Researcher: What is the target, and where does the antibody Fv sit on it?

Modeller: It is a Tyr recombinase domain-containing protein from an Acidobacteriota bacterium. The site spans helices and neighbouring loops. Structures and binding changes alike come from computational predictions, not measurements.

Researcher: Numbering runs sequentially along each chain.

Target: MRIKYLKHNEIQRLLNVIDSRRDHLMLTLGYQLGLRAWEIISLQRRNFDLLPDKVICVVQRLKGSKETTDELLPDTSILVREYLAAMPVADEYLFKGNRLSSVPRTIKRNGHAYEVGAHLSYKAFWELFRKYCRIAGISTKQASPHSLKHSSAMAMLPYGIKMVQEHLGHVSGASSMVYLNVTDEELNAARHRAFAGAQ

Starting Fv: VH: QVQLQQSGAELARPGASVKLSCKASGYTSTDVLISWVKQRTGQGLEWIGENDHEYGVTYHNEKFRGKATLTADKSSSTAYVQLSSLTSEDSAVYFCARYDFEDETEYWGQGTLVTVSA VL: DVLMTQTPLSLPVSLGDQASISCRSSQSVRLSPDITLLEWYLQKPGQSPKLLIYKMSNRASGVPDRFSGSGSGTDFTLKISRVEAEDLGVYYCFQDYYHPYTFGGGTKLEIK

This is the structural model for those sequences.
């Protein structure tokens, strides 16, 4: 079964309808870094290293994937710097809902540290994604929050499967093989291109 | 049809541990989020936490920190809650629930009664 | 934690009456102008809770149109236009905007 993903132009439509700085940055990072929904909502200040000329994002990945380290695109670096500068100094999570009156507490669960009551829930993220898809004219039967990671992988695929593997932090090449599925039509079209005598 | 089948009733002694299961069947969605809910006899509902089967990621309600541990086995479509260091306060019915984000439909297990007595 | 306060605790009715149940959250659960993460459940004796209303005003599949939900970011109302015997039980509001998710204390709808 083929994975569901959005083409680059569909991602641009999705990002263009977002009028919230928080939500725009959330989906931008998810797409550009190939992050899973849980990885996005768990992003904290300490994931970002603000160097004079660039921003580095370090993410502990889920599903047994290795940690990834990414130099952000120049425009994205500017967005992150501005976003972090506007956040209250005491806040660690980037993507928060309405603040509760108490200071959040950090807990550990399943080998991951979580800040209690401090970030958008997974359901909240899903509902935001659904909203923006509706506005952009993208069916959620075609796309889910998982599609950000898949769309990122598909954007990297022209540079080779090894590049996708490194981009997503996959330890096993088998994890990346889902992006290589082809239809009979695609296979036949490739045969015609490869073996046709007219070049 | 989606069904959530929970494990049978548990009778346990104080200080013991029990592991409850919730097996999902009849669906193909990859976006499966399982919640666990506690209800003591004659009392209201308390949310324990949630688990994403696909990613094995869990959020626990701080109230249940150290008491309840949520896990999942994706290959069997089964979610678990382990209750440790049982006391009489842990005697309750424990429900699992699944929300299908694509269809906006919610399914509940039948509940598992846990009784803690000396 | 977000405190969810329901009123009344008990609501005696006659069959055919209109019923109205209130829920107040201690914090706004409005995610955006058009999305409020507030749900209503009905639980009958010996049964699992059943989702009635999600995102404040949307009826879940199979829920009769006599049920309706409304509200603001902190004040919510469930209405039943004509109570039927199958509507009796305990109603809970629930917010899933903030971790931990929280239920209201419940409202028992019962016959006078």
């Amino acid at each position: 079964m083929r994975i569901k993903y959005l083409k680059h132009n569909e991602i641009q439509r999705l990002l263009n309808v977002i009028d919230s700085r928080r939500d725009h940055l959330m989906l931008t990072l998810g797409y550009q870094l190939g992050l899973r929904a849980w990885e996005i909502i768990s992003l904290q200040r300490r994931n970002f290293d603000l160097l004079p000329d660039k921003v580095i994002c370090v993410v502990q990945r889920l599903k047994g994937s290795k940690e990834t380290t990414d130099e952000l695109l120049p425009d994205t670096s500017i967005l992150v710097r501005e976003y972090l500068a506007a956040m209250p100094v005491a806040d660690e999570y980037l993507f928060k809902g309405n603040r509760l009156s108490s200071v959040p507490r950090t807990i550990k669960r399943n080998g991951h540290a979580y800040e209690v009551g401090a970030h958008l829930s997974y359901k909240a993220f899903w509902e935001l994604f659904r909203k923006y898809c509706r506005i952009a004219g993208i069916s959620t039967k075609q796309a889910s929050p998982h599609s950000l990671k898949h769309s990122s992988a598909m954007a990297m695929l022209p540079y080779g499967i090894k590049m996708v593997q490194e981009h997503l932090g996959h330890v096993s090449g088998a994890s990346s093989m889902v992006y290589l599925n082809v239809t009979d039509e695609e296979l036949n079209a490739a045969r015609h291109r490869a073996f046709a005598g007219a070049q | 049809q989606v069904q959530l089948q929970q494990s049978g009733a548990e009778l346990a002694r104080p200080g013991a541990s029990v592991k409850l299961s919730c097996k999902a069947s009849g669906y193909t969605s990859t976006d499966v989020l399982i919640s666990w809910v506690k209800q003591r006899t004659g009392q209201g509902l308390e949310w324990i936490g949630e688990n994403d089967h696909e990613y094995g990621v869990t959020y626990h309600n701080e109230k249940f920190r150290g008491k309840a541990t949520l896990t999942a086995d994706k290959s069997s479509s089964t979610a678990y809650v382990q209750l440790s260091s049982l006391t009489s306060e842990d005697s309750a019915v424990y429900f699992c629930a699944r929300y299908d984000f694509e269809d906006e439909t919610e399914y509940w297990g039948q509940g598992t009664l846990v009784t803690v007595s000396a | 934690d977000v405190l969810m306060t329901q009123t009344p605790l008990s609501l005696p009715v006659s069959l055919g009456d209109q019923a109205s149940i209130s829920c107040r959250s201690s914090q706004s659960v409005r995610l955006s102008p058009d999305i409020t993460l507030l749900e209503w459940y009905l639980q009958k004796p010996g049964q699992s809770p059943k989702l009635l209303i999600y995102k404040m005003s949307n009826r879940a599949s199979g829920v009769p149109d006599r049920f309706s939900g409304s509200g603001s970011g902190t004040d919510f109302t469930l209405k039943i236009s004509r109570v039927e015997a199958e509507d009796l039980g305990v109603y809970y509001c629930f917010q899933d905007y903030y971790h931990p998710y929280t239920f209201g204390g419940g409202t028992k709808l019962e016959i006078k």

Round one is light-chain I35F/Y97H. I35 packs on target E127 and K131, and Y97 on target G97 and L120. Is this bad news for binding?

Modeller: Yes, predicted binding is far weaker. No reliable pose emerges, so contacts cannot explain why.

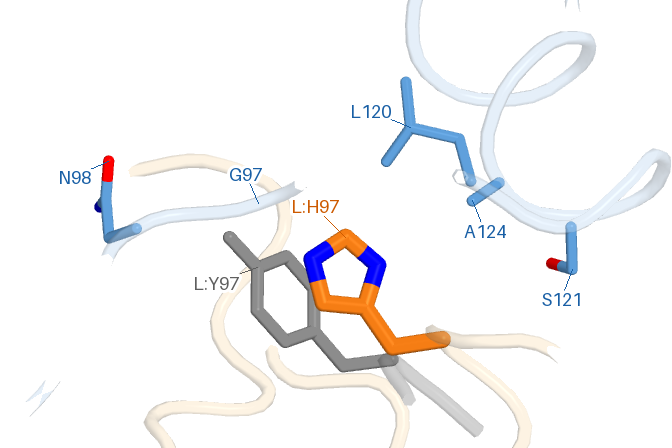
Light-chain Y97H near target G97, N98 and L120, with the old side chain gray, the new orange and the target blue. In every panel, a dashed line is a polar contact in that particular model; the discussion ignores those that don't recur across predictions.

Researcher: Next, from the start again, come heavy-chain Y55F/T58M and light-chain S28K/L31Y. Y55 hydrogen-bonds to target H146, L31 packs on target A124 and L128, and the others contribute little contact. What happens?

Modeller: Predicted binding weakens greatly, with no trustworthy pose. Losing the hydroxyl or crowding the leucine's spot might be responsible.

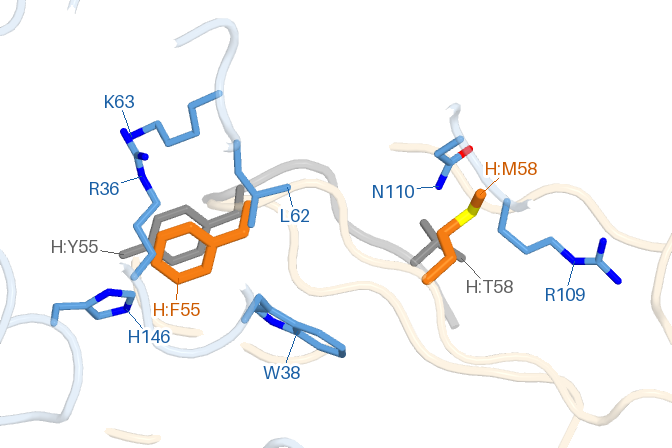
Heavy-chain Y55F/T58M, overlaid on the earlier pose, near target W38, K63 and H146.

Researcher: Does binding fall with heavy-chain E54S/G56N/Y99D/F101E? E54 pairs with target K63, G56 makes no steady contact, Y99 packs on target K123, and F101 on target Y122, K123 and W126.

Modeller: Yes, steeply in the prediction, and the pose is uncertain. Acids probably substitute poorly for the packing rings.

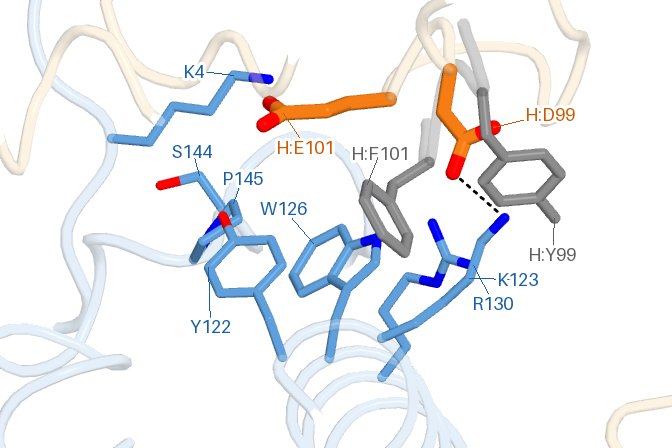
Heavy-chain F101E/Y99D near target Y122, K123 and W126.

Researcher: Is light-chain S32D/Y101N bad news? S32 grazes target K131, and Y101 packs on target S121.

Modeller: No, predicted binding improves, making this the incumbent. N101 loses contact, but D32 packs on target L128 and forms a salt bridge with K131, the likelier source of the gain.

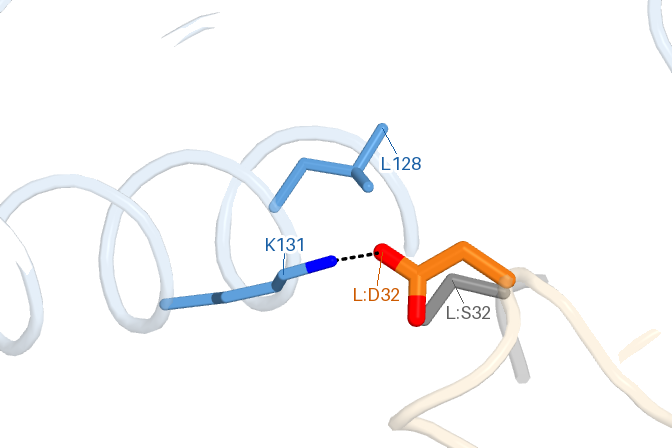
Light-chain S32D beside target L128 and K131.

Researcher: What do heavy-chain V57I/E102P and light-chain Y97L/H99Y do? In the incumbent, V57 touches target W38, E102 target W126, and Y97 target N98; H99 has no steady partner.

Modeller: They strengthen predicted binding, and all carry forward. The pose shifts, and L97 hydrogen-bonds through its backbone to target S121. Y99 packs on target W38, H119 and S121 and bonds to Y122's backbone. This anchoring of CDR-L3 may help, though no substitution is isolated.

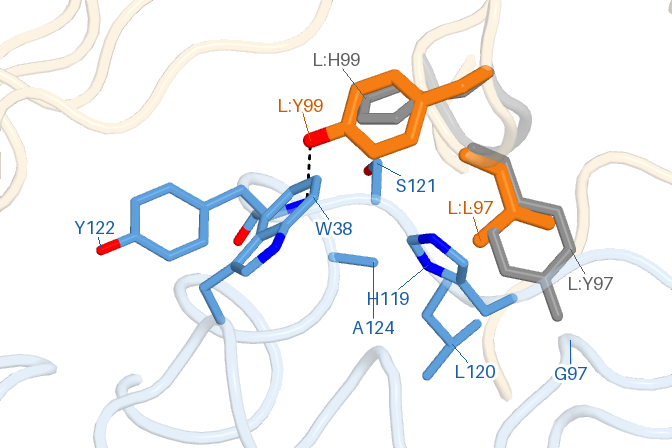
Light-chain H99Y/Y97L, with the old binder overlaid on the new pose, near target W38, H119 and S121.

Researcher: Does binding drop with heavy-chain E104Y and light-chain R30L/L97Y/Y99H? E104 pairs with target R130, R30 bonds to target N98's backbone, and L97 and Y99 hold the contacts just described.

Modeller: Yes, the predicted drop is large. Y104 still touches target R130 but cannot form a salt bridge, and H99 retains only target S121. Both losses plausibly contribute.

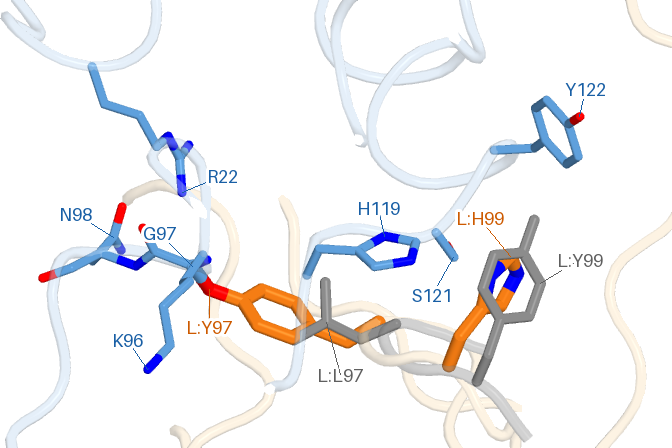
Light-chain L97Y/Y99H near target N98, H119 and S121.

Researcher: Is light-chain P33I/Y98D harmful? P33 brushes target N98, while Y98 packs on target H119 and bonds to G97's backbone.

Modeller: Yes, predicted binding weakens. D98 keeps both partners and I33 only grazes target K131, so the local contacts leave this unexplained.

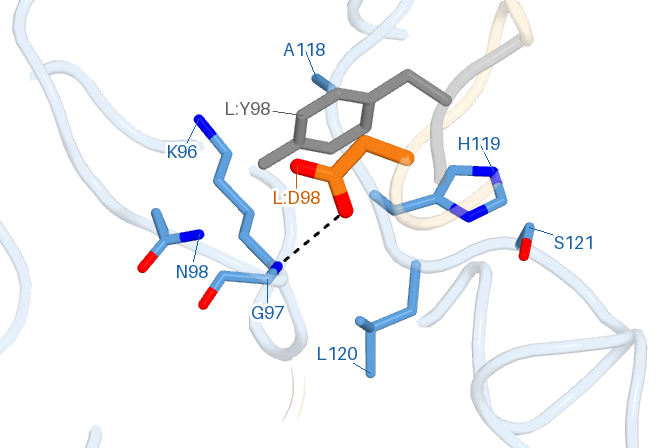
Light-chain Y98D near target G97 and H119.

Researcher: What about heavy-chain Y59T with light-chain P33W/L97V/Y98V? Y59 packs on target W38, L97 bonds to target S121, and P33 and Y98 sit as before.

Modeller: Predicted binding declines. T59 and V97 keep their partners, but V98 loses the bond to target G97. Smaller side chains may also cover this surface less well.

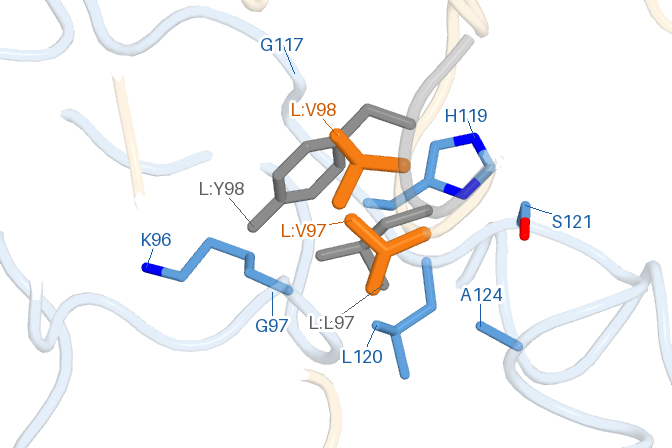
Light-chain Y98V/L97V near target G97, H119 and S121.

Researcher: Does binding fall with heavy-chain D52H/Y99W and light-chain D32Y/L97K? D52 bonds to target Y122, Y99 to target E127 and R130, D32 to target K131, and L97 to target S121.

Modeller: Yes, it is predicted to fall. In a different pose, Y32 reaches target R22 but gives up its salt bridge, W99 loses contact, and K97 leaves target S121. The new contacts apparently cannot compensate.

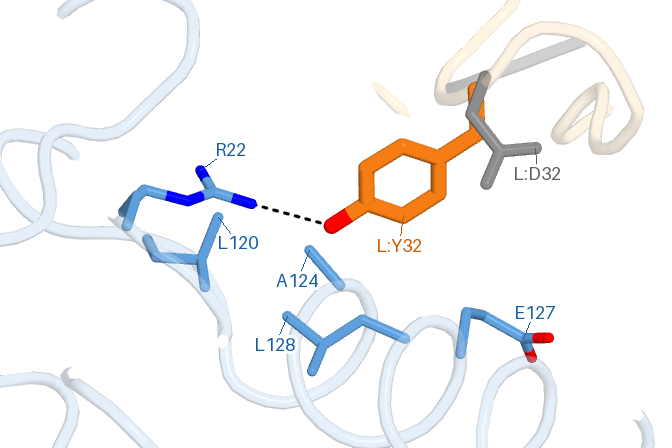
Light-chain D32Y, with the old binder overlaid on the new pose, near target R22 and L128.

Researcher: Is light-chain L37K/Y98H bad news? L37 packs on target A124, and Y98 touches target G97 and H119.

Modeller: Yes, modelled binding weakens. The pose shifts and H98 moves to target N98. K37 pairs with target E127 but lies near K123, whose repulsion may offset that attraction.

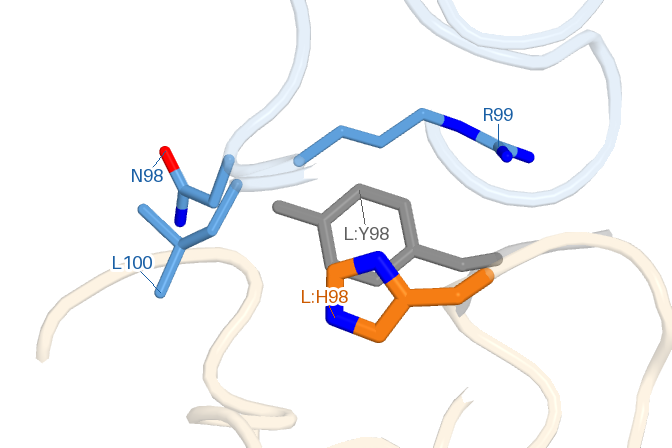
Light-chain Y98H, with the old binder overlaid on the new pose, near target N98 and L100.

Researcher: What do heavy-chain F101W/T105S and light-chain S28G/D96T do? F101 packs on target W126, R130, T140 and P145, while T105 has no steady contact. S28 touches target N98 and L100, and D96 pairs with target K123.

Modeller: They strengthen predicted binding, giving a new incumbent. W101 adds target F129, A143 and S144, and bonds to W126's backbone. The larger ring may fill this patch better, though it shares any credit. G28 barely makes contact, and T96 trades its salt bridge for packing.

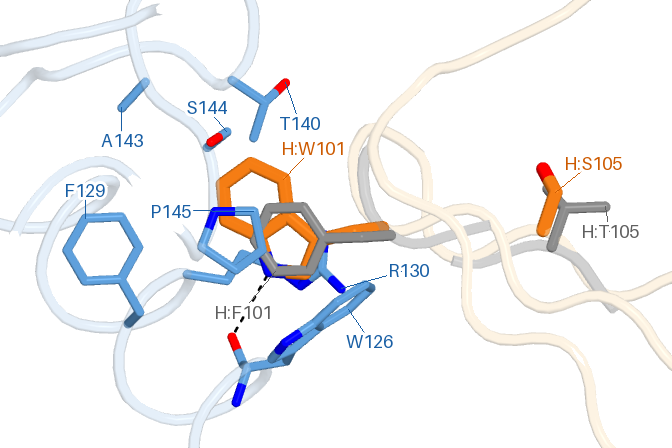
Heavy-chain F101W/T105S near target W126, F129 and P145.

Researcher: Does binding drop with heavy-chain T30I and light-chain R30L/D32E/L97Y? T30 touches target M1, R30 target N98, D32 target K131, and L97 target L120 and S121.

Modeller: Yes, in the prediction. Y97 keeps its contacts, but I30 and L30 lose theirs. E32 loses the salt bridge despite retaining its charge, suggesting that length matters there.

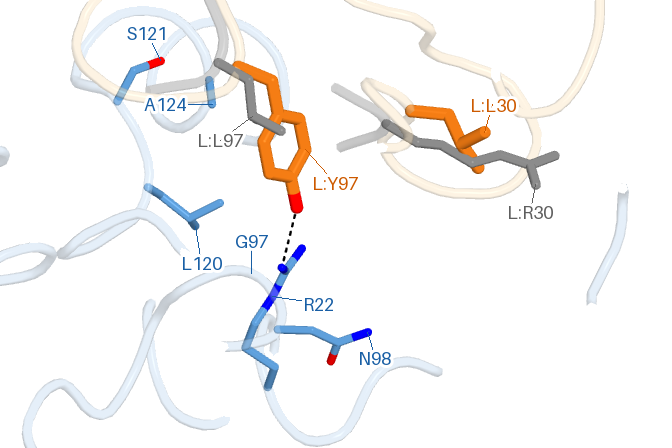
Light-chain L97Y/R30L near target N98, L120 and S121.

Researcher: Are heavy-chain I57A and light-chain D34E harmful? I57 packs on target L62 and Y122, and D34 pairs with target K131.

Modeller: No, predicted binding is about level, and the incumbent stays. E34 keeps the salt bridge. A57 barely reaches its neighbours, so that packing seems dispensable.

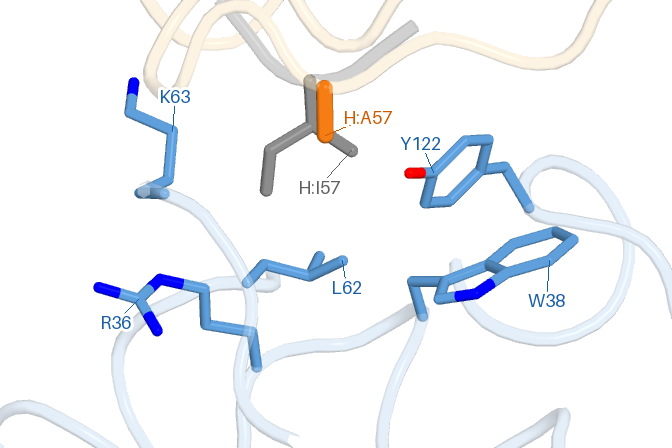
Heavy-chain I57A near target L62 and Y122.

Researcher: What do heavy-chain T30W/E50L/D52S and light-chain D32Q do? T30 touches target M1, E50 grazes target Y122, D52 bonds to target Y122 and H146, and D32 pairs with target K131.

Modeller: They weaken predicted binding. W30 gains packing around target P145, and Q32 hydrogen-bonds to target D23, K131 and Y132. Losing the salt bridge and D52's bonds probably outweighs that.

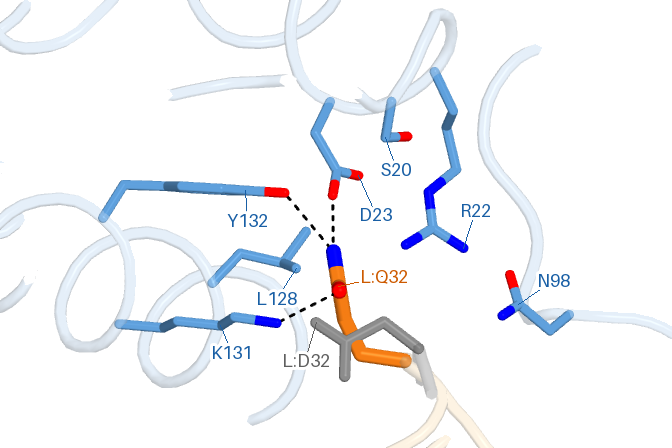
Light-chain D32Q near target D23, K131 and Y132.

Researcher: Does binding fall with heavy-chain Y99T and light-chain G28H/P33W/Y99H? Heavy-chain Y99 packs on target K123 and W126 and bonds to E127 and R130. Light-chain Y99 touches target W38 and H119, while G28 and P33 make only glancing contact.

Modeller: Yes, predicted binding falls. H99 keeps target H119 and H28 gains packing, but T99 merely grazes target W126. The missing heavy-chain tyrosine is the likeliest cause.

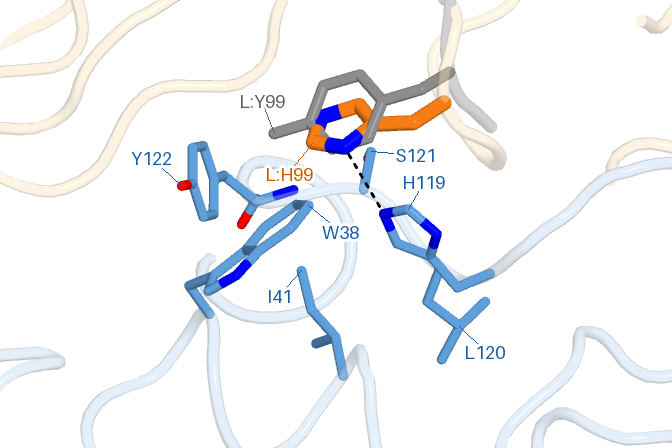
Light-chain Y99H near target W38, H119 and Y122.

Researcher: Are heavy-chain V32T/W101F and light-chain R30L/Y99H bad news? V32 grazes target W126, W101 lies against target W126 and F129, R30 touches target N98, and Y99 touches target W38 and H119.

Modeller: No, predicted binding holds about steady, so the incumbent remains. F101 preserves most of the packing, L30 keeps the backbone bond, and H99 bonds to target H119. Either ring appears workable at both aromatic positions.

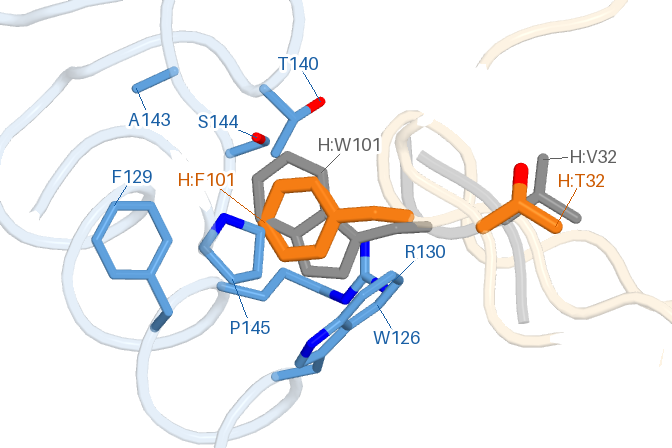
Heavy-chain W101F/V32T near target W126, F129 and P145.

Researcher: What does light-chain L97G/Y98N do? L97 holds target L120 and S121, and Y98 target G97 and H119.

Modeller: It weakens predicted binding. The glycine loses the bonds to target S121, and N98 moves to target L100. Glycine's flexibility may loosen the loop.

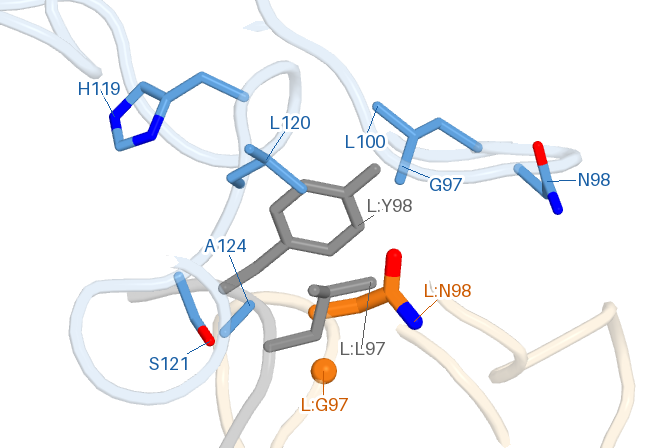
Light-chain Y98N/L97G near target L100, H119 and S121.

Researcher: Which design is best overall?

Modeller: The round eleven incumbent, predicted to bind far better than the start. It carries heavy-chain V57I/F101W/E102P/T105S and light-chain S28G/S32D/D96T/Y97L/H99Y/Y101N.

Final Fv: VH: QVQLQQSGAELARPGASVKLSCKASGYTSTDVLISWVKQRTGQGLEWIGENDHEYGITYHNEKFRGKATLTADKSSSTAYVQLSSLTSEDSAVYFCARYDWPDESEYWGQGTLVTVSA VL: DVLMTQTPLSLPVSLGDQASISCRSSQGVRLDPDITLLEWYLQKPGQSPKLLIYKMSNRASGVPDRFSGSGSGTDFTLKISRVEAEDLGVYYCFQTLYYPNTFGGGTKLEIK

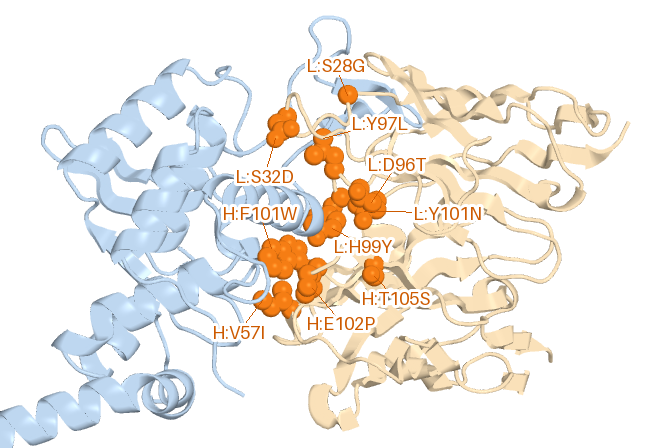
The final complex, with the target pale blue, the binder pale orange and changed side chains as orange spheres.

Researcher: What does this target want from a binder?

Modeller: Every round combines substitutions, so single-position advice is inferred. On the heavy chain, the predictions favor tryptophan or phenylalanine at 101 against target W126 and F129, tyrosine at 99 reaching target E127 and R130, aspartate at 52 by target Y122 and H146, and glutamate at 104 facing target R130.

On the light chain, they favor aspartate at 32 and either acid at 34 for target K131. They also favor leucine at 97 with its backbone against target S121, tyrosine at 98, and tyrosine or histidine at 99 by target H119. They argue against shrinking these aromatics to small or acidic side chains, neutralizing the acids facing target K131 and R130, or placing lysine near target K123.